How does a small protein grip a surface where aromatic rings lie among threonine hydroxyls, exposed backbone and an acidic side chain? That is the problem posed by the strands and loops of this site on a PEP-CTERM sorting domain-containing protein from Phycisphaerales.

Target sequence: MTSTVSRLTFVSLVAFAGSAHADDLTPPPWRFNPGTTVQHWDFSSGPTGVTPDALPLNNPYGTPLLQPSTTSTWFPTFAGANDVWEITTGDLQFEVPNTGVQQHQKELWLQVTYYDATGAGFGPNYSVAGTTGVFTQIGAPQQTFLPNGWVHELTKWNVASCPSLERITIFGGIAGAATVIDQVVIDTQCMPIPAPGATALLGLGGLVALRRKR

Starting minibinder, 63 residues: MSEREKLKEELRRFYRENGIPESDFEEYVRYVLTNPAFTDELLVEYAENKVAALKEKYAKERR

Modelled complex:
Amino acid sequence: MTSTVSRLTFVSLVAFAGSAHADDLTPPPWRFNPGTTVQHWDFSSGPTGVTPDALPLNNPYGTPLLQPSTTSTWFPTFAGANDVWEITTGDLQFEVPNTGVQQHQKELWLQVTYYDATGAGFGPNYSVAGTTGVFTQIGAPQQTFLPNGWVHELTKWNVASCPSLERITIFGGIAGAATVIDQVVIDTQCMPIPAPGATALLGLGGLVALRRKR
Amino acid sequence: MSEREKLKEELRRFYRENGIPESDFEEYVRYVLTNPAFTDELLVEYAENKVAALKEKYAKERR
Repeated sequence: MTSTVSRLTFVSLVAFAGSAHADDLTPPPWRFNPGTTVQHWDFSSGPTGVTPDALPLNNPYGTPLLQPSTTSTWFPTFAGANDVWEITTGDLQFEVPNTGVQQHQKELWLQVTYYDATGAGFGPNYSVAGTTGVFTQIGAPQQTFLPNGWVHELTKWNVASCPSLERITIFGGIAGAATVIDQVVIDTQCMPIPAPGATALLGLGGLVALRRKR
Repeated sequence: MSEREKLKEELRRFYRENGIPESDFEEYVRYVLTNPAFTDELLVEYAENKVAALKEKYAKERR
């Protein structure tokens, strides 16, 4: 049963060497500024690889780690993509070390390429948390539909603090529409919160508005 | 018997023979094998990958 259909998989692998070119489609304009991190997993290190294994990568605060759940499985190819994690009943948890500067705020950009079994752009579920504060999603996901049922999705998140560690969990769950993940890019920016008087002076109520936009 | 039913029977036997929990198989059936968004070709690819990954995992289970 295990050895019957091996040749078809090889052809698909060659056709999607470009799974890497579908990565990092929407980099933030502030990447590489002081107080930022970026880490990228294309999962080319295989089922036991836990540190970021693709560029871009810059994190001066520590080593980011991937922790697949015990029910997640790594596939060498699927639907023409290489090196993917299947998470139908599992998850992928990413830990991102960071600066923990008090009275700063943080923006996080999460890029995920996933296989959409529904065909409707129904993506995985996300949990974005830090050691301090509650991340709130900014706006709607930005999706790019790719060949063979793949979707690249950007979600943006913010928190009115600057946690020293972020945990991002990508999971399928019961609704499980997106069961296979091809790559993940996480960017973070920790930056000063504008002084309260400056916010009030501008008349924006802007910090409150920013927190409520998402 | 349809291709999906043949695949399902082969996978059930594999799970059983390798002592992989029946609950794991039932979730795979629920979310993958019965999912009409998957073509039969993709289901075979999925199943072959899943079998290979599970063999590696349970062969390396040494805790």

All structures and binding outcomes here are computational predictions, and none comes from an assay. The binder meets the site with its second and third helices and the loop between them. Each variant is compared with the working design, the best so far. Target residues are always marked as such; all others are the binder's.

Problem: What is the binding outcome of Tyr28→Phe in helix 2?

Solution: A predicted improvement. Tyr28 has no lasting target contact, while Phe28 grazes target Glu86 and Thr88. Elsewhere, Tyr31 gains packing and a backbone hydrogen bond at target Gly173, and Leu42 reaches target Tyr115, although Tyr46 loses its bond to target Thr88. Removing the hydroxyl may help other residues settle. Phe28 joins the working design.

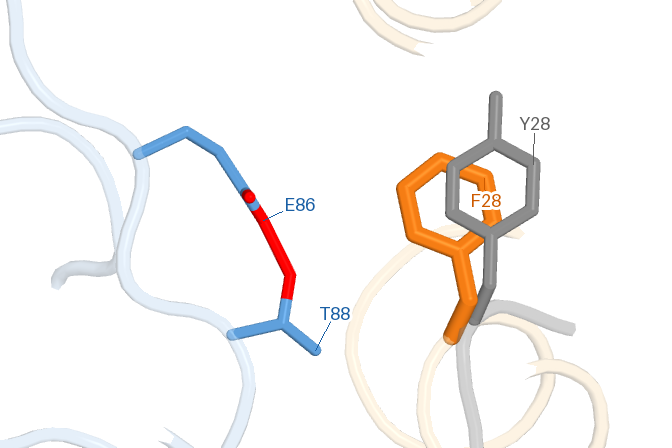
Tyr28→Phe, with the old side chain gray, the new one orange, and target Glu86 and Thr88 blue. The close-ups each come from a single predicted structure, whose polar contacts are dashed; the discussion ignores those that don't recur across predictions.

Problem: Does Ala53→Tyr in helix 3 compromise recognition of the target?

Solution: No, predicted recognition is essentially unaffected. Tyrosine keeps alanine's contact with target Thr73 and adds target Trp74. Tyr46 regains its bond to target Thr88, but Lys50 loses its bond to target Thr73, so the effects may cancel. Ala53 stays.

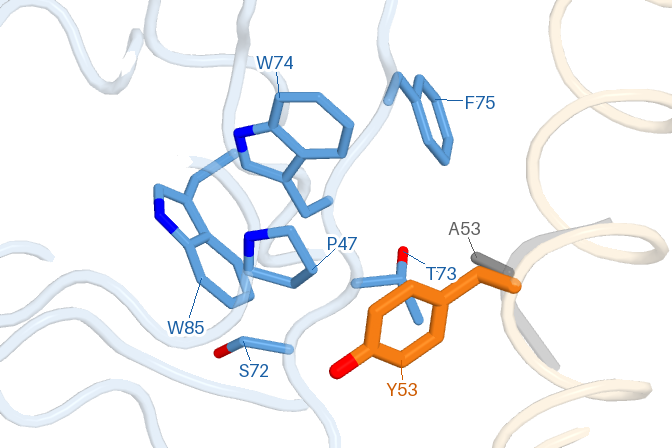
Ala53→Tyr beside target Thr73, Trp74 and Phe75.

Problem: Is the variant with Tyr46→Leu, in helix 3, a better binder than the working design?

Solution: No, it is predicted to be far poorer. Tyr46 rests against target Phe75, Phe78, Glu86 and Val180 and hydrogen-bonds to target Glu86 and Thr179. Leucine retains only the phenylalanine contacts, probably because it lacks both the reach and the hydroxyl.

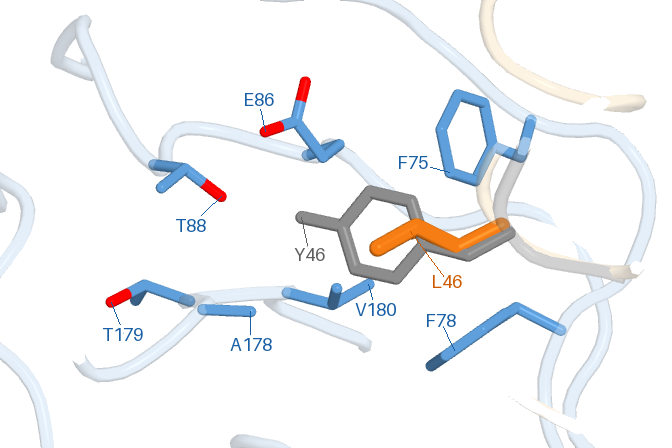
Tyr46→Leu among target Phe75, Phe78, Glu86, Thr179 and Val180.

Problem: How does binding respond to Tyr31→Leu in helix 2?

Solution: With a predicted reduction. Leucine still meets target Thr88, Gly173 and Ala175, but gives up target Thr89 and Ile174 and the hydrogen bond to the backbone of target Gly173. A hydroxyl-bearing ring seems better suited to these loops, so Tyr31 remains.

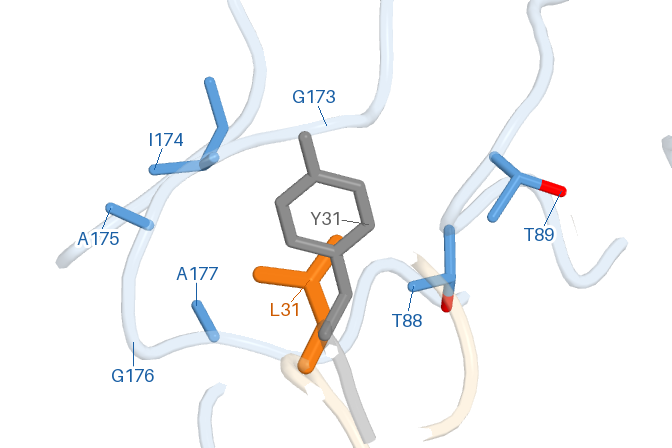
Tyr31→Leu near target Thr88, Thr89, Gly173, Ile174 and Ala175.

Problem: Does Tyr46→Val compromise recognition?

Solution: Yes, modelled recognition suffers greatly. Of tyrosine's partners, the short valine reaches only target Phe78, and its side chain cannot hydrogen-bond. Leu42 also loses target Tyr115, and Lys50 target Phe75, suggesting that the damage spreads along the helix.

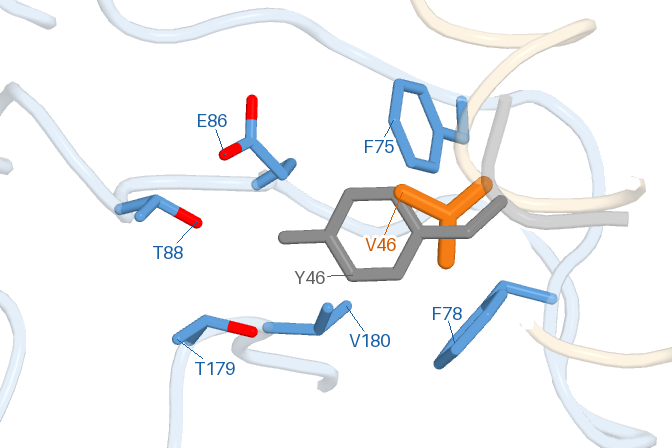
Tyr46→Val with target Phe75, Phe78 and Glu86.

Problem: Does Val32→Ala in helix 2 make a better binder?

Solution: No, a far poorer one is predicted. Valine only brushes target Thr88 and Thr179, alanine has no stable contact, and Ala37 loses target Thr118. These small differences do not explain so large a drop; valine may support the binder's own packing.

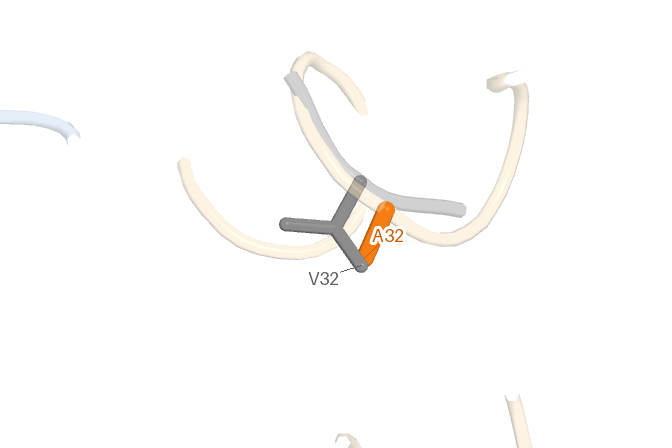
Val32→Ala, with the old binder laid onto the new pose.

Problem: What is the binding outcome of Phe38→Met in the connecting loop?

Solution: A large predicted reduction. Phenylalanine lies against target Tyr115 and Ala117, whereas methionine merely skims them and target Ala178. Tyr46 also switches a hydrogen bond from target Thr179 to target Thr88. A flexible chain appears a poor substitute for a flat ring here.

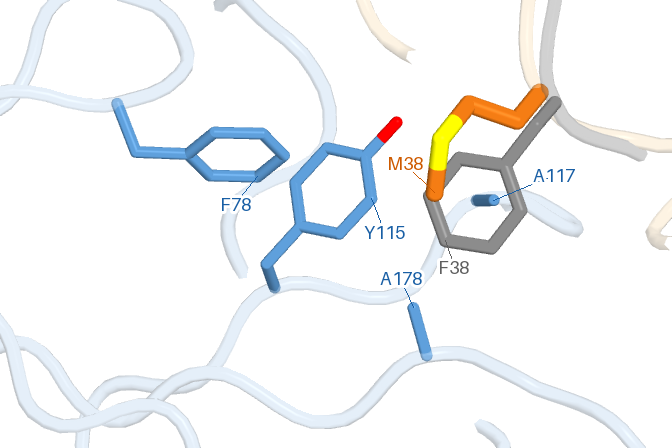
Phe38→Met beside target Tyr115, Ala117 and Ala178.

Problem: Is recognition compromised by Leu42→Trp in helix 3?

Solution: Yes, severely, according to the prediction. Leucine fits among target Phe78, Ala79 and Tyr115, while tryptophan holds only the alanine. Its double ring is probably too bulky for the space between the target's aromatic side chains.

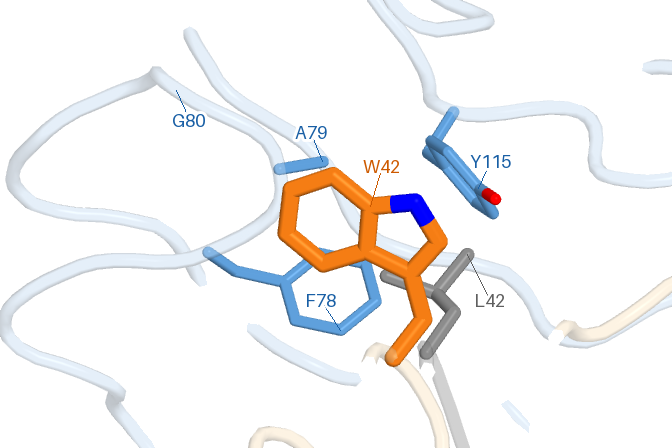
Leu42→Trp with target Phe78, Ala79 and Tyr115.

Problem: Is the Phe38→Tyr variant a better binder than the working design?

Solution: Yes, it is predicted to be the better binder. Both rings sit against target Tyr115 and Ala117, and no new hydrogen bond appears, so the contacts leave the gain unexplained. The working design now carries Tyr38 along with Phe28.

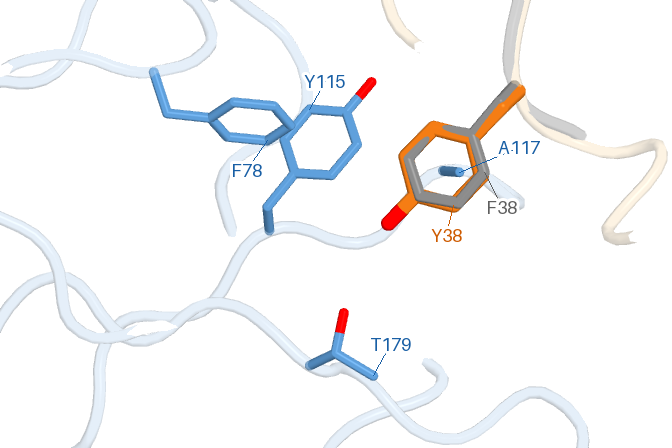
Phe38→Tyr near target Phe78, Tyr115, Ala117 and Thr179.

Problem: What does Leu42→Phe do to binding?

Solution: Predicted binding falls. Phenylalanine keeps target Phe78 and Tyr115 but loses target Ala79. Like tryptophan, it cannot reach all of leucine's partners, which suggests that shape matters more here than added hydrophobic surface. Leu42 stays.

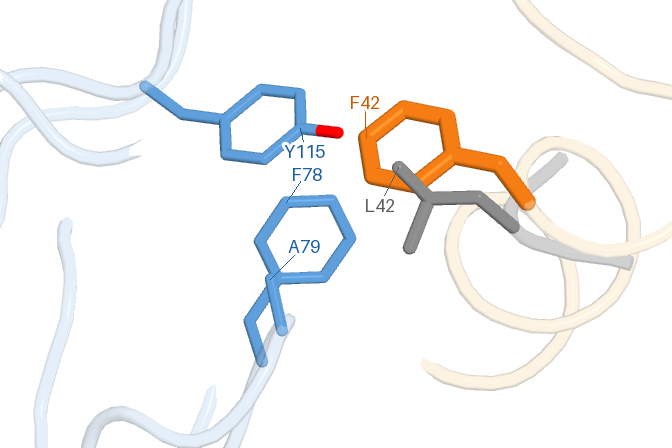
Leu42→Phe among target Phe78, Ala79 and Tyr115.

Problem: Does Glu45→Leu in helix 3 compromise recognition?

Solution: Yes, computed recognition is badly compromised. Glutamate leans on target Phe78 and hydrogen-bonds to the backbone of target Ala79. With leucine, the binder adopts a different pose in which this residue just grazes target Tyr115. The lost bond may help position the helix.

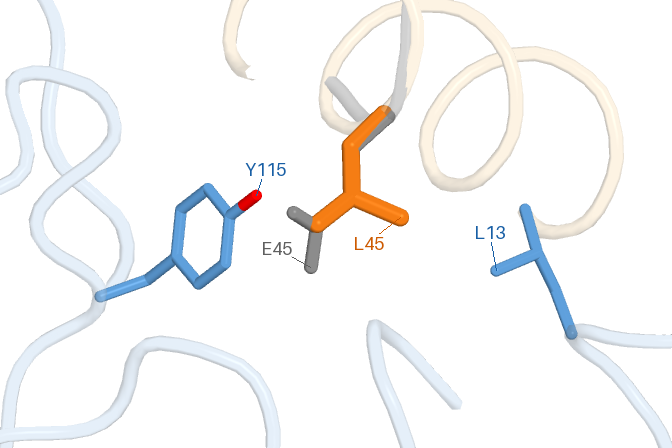
Glu45→Leu with target Leu13 and Tyr115, the old binder laid onto the new pose.

Problem: Does Asn49→Pro in helix 3 give a better binder?

Solution: No, it is expected to bind far more poorly. Asparagine contacts target Phe75 and hydrogen-bonds to the backbone of target Thr77, whereas the proline variant cannot be placed reliably. Proline removes the side-chain amide and, lacking a backbone NH, probably distorts the helix too.

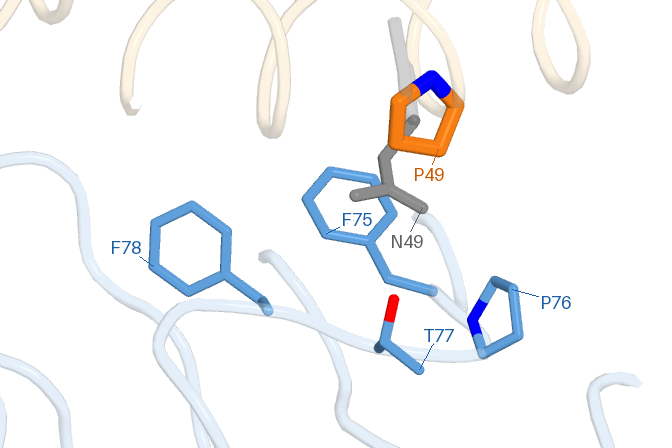
Asn49→Pro beside target Phe75, Pro76, Thr77 and Phe78.

Problem: What is the binding outcome of Tyr46→Lys?

Solution: A large predicted reduction, with no dependable bound arrangement. Lysine could in principle pair with target Glu86, but charge apparently cannot replace tyrosine's combination of ring packing and hydrogen bonding. Tyr46 stays.

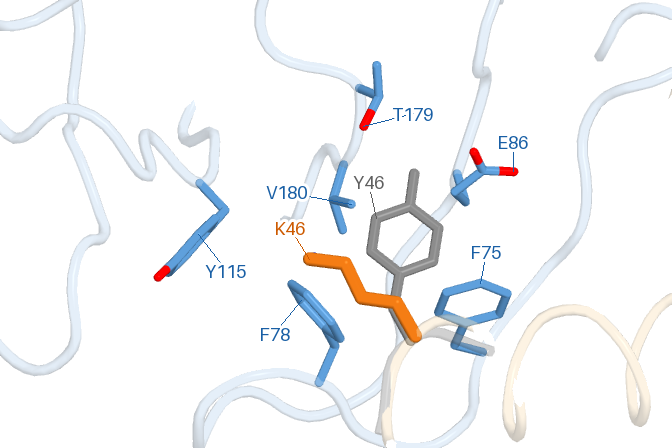
Tyr46→Lys laid onto the earlier design's pose, with target Phe75, Phe78 and Glu86.

Problem: Does Phe28→Leu compromise recognition?

Solution: No, predicted recognition is about the same. The light contact with target Glu86 and Thr88 disappears and the pose shifts. Tyr31 leaves target Gly173 for target Thr88, Gly176 and a backbone-to-backbone bond with target Ala178, which may compensate. The working design keeps Phe28.

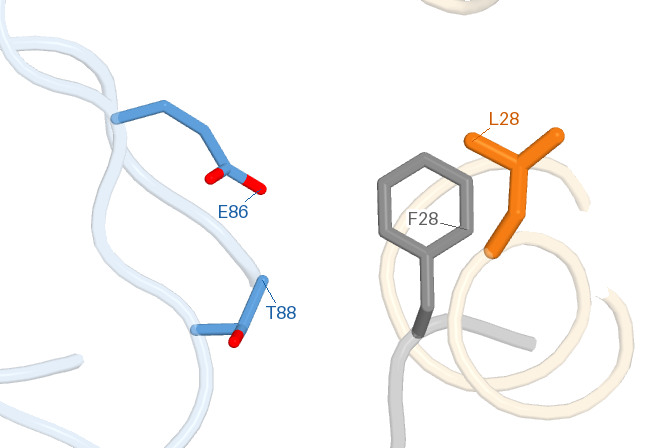
Phe28→Leu near target Glu86 and Thr88.

Problem: Is the variant with Asp24→Lys, in helix 2, the better binder?

Solution: No, it is predicted to be poorer. Aspartate scarcely reaches target Thr71, while lysine hydrogen-bonds to the backbone of target Thr89. However, Tyr31 loses its bond to target Gly173, a cost that may outweigh the gain.

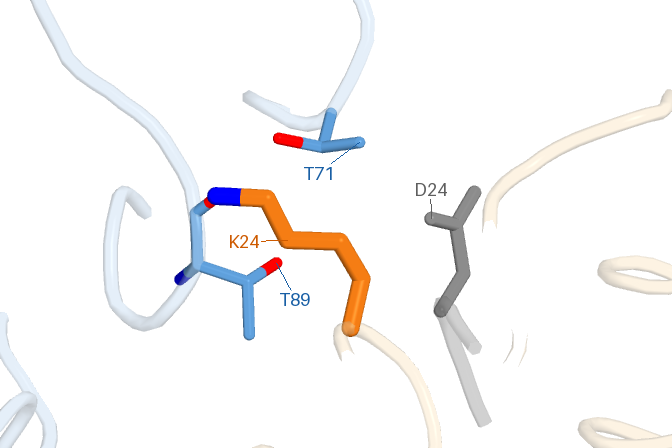
Asp24→Lys with target Thr71 and Thr89.

Problem: How does binding respond to Phe28→Asn?

Solution: With a predicted reduction. Both side chains only brush target Glu86 and Thr88, but Glu27 loses its hydrogen bond to target Thr89, and Tyr31 trades that residue for target Thr88. Since phenylalanine and leucine are level while tyrosine and asparagine trail, this position seems to prefer a nonpolar side chain.

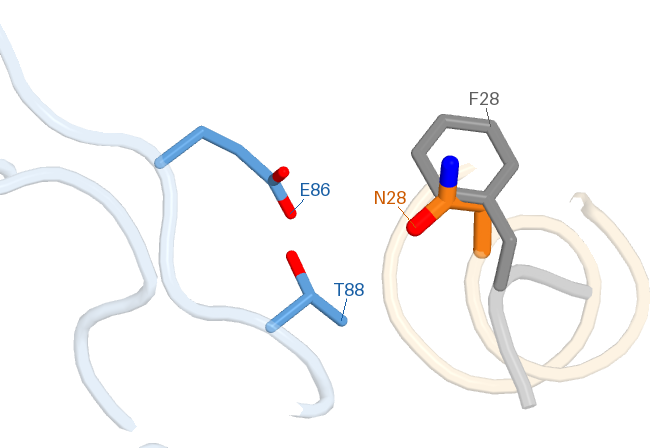
Phe28→Asn beside target Glu86 and Thr88.

Problem: Does Ala37→Phe in the connecting loop compromise recognition?

Solution: No, modelled recognition is essentially unchanged. Either residue lies against target Ala117 and Thr118, so the ring finds no new partner. Ala37 stays.

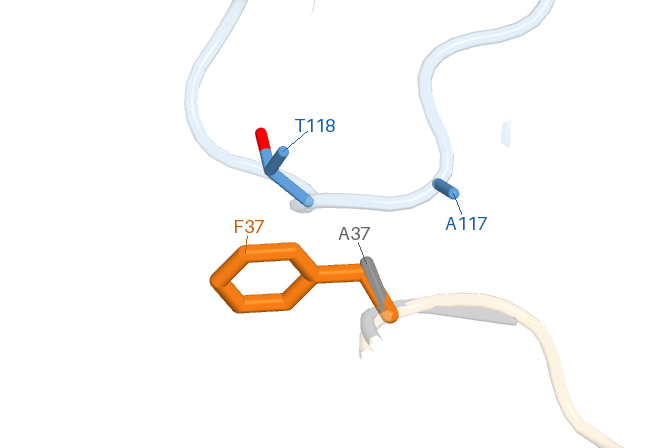
Ala37→Phe with target Ala117 and Thr118.

The best design overall carries Tyr28→Phe and Phe38→Tyr. Its interface is modelled with confidence, and it is predicted to bind far better than the start.

Final sequence: MSEREKLKEELRRFYRENGIPESDFEEFVRYVLTNPAYTDELLVEYAENKVAALKEKYAKERR

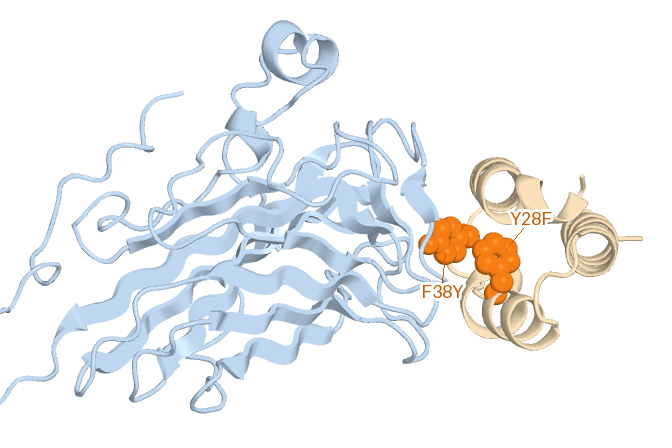
The final complex, with the target pale blue, the binder pale orange, and binder Phe28 and Tyr38 as orange spheres.

For this target, the predictions favor tyrosine at binder position 46, packing against target Phe75 and Phe78 while bonding to target Glu86 and Thr179. Around it they favor leucine at 42, a ring at 38, preferably tyrosine, and side chains that hydrogen-bond to the target's loop backbones: Tyr31, Glu45 and Asn49. Lys50 adds a salt bridge to target Glu86, though no variant tests it.

Despite their light contacts, a nonpolar residue at 28 and valine at 32 are also favored, while larger rings at 37 and 53 bring no clear benefit. The predictions argue against aliphatic or lysine replacements at 46, aromatic bulk at 42, lysine at 24, proline at 49, and trading a hydrogen bond to the target's backbone for a purely hydrophobic side chain.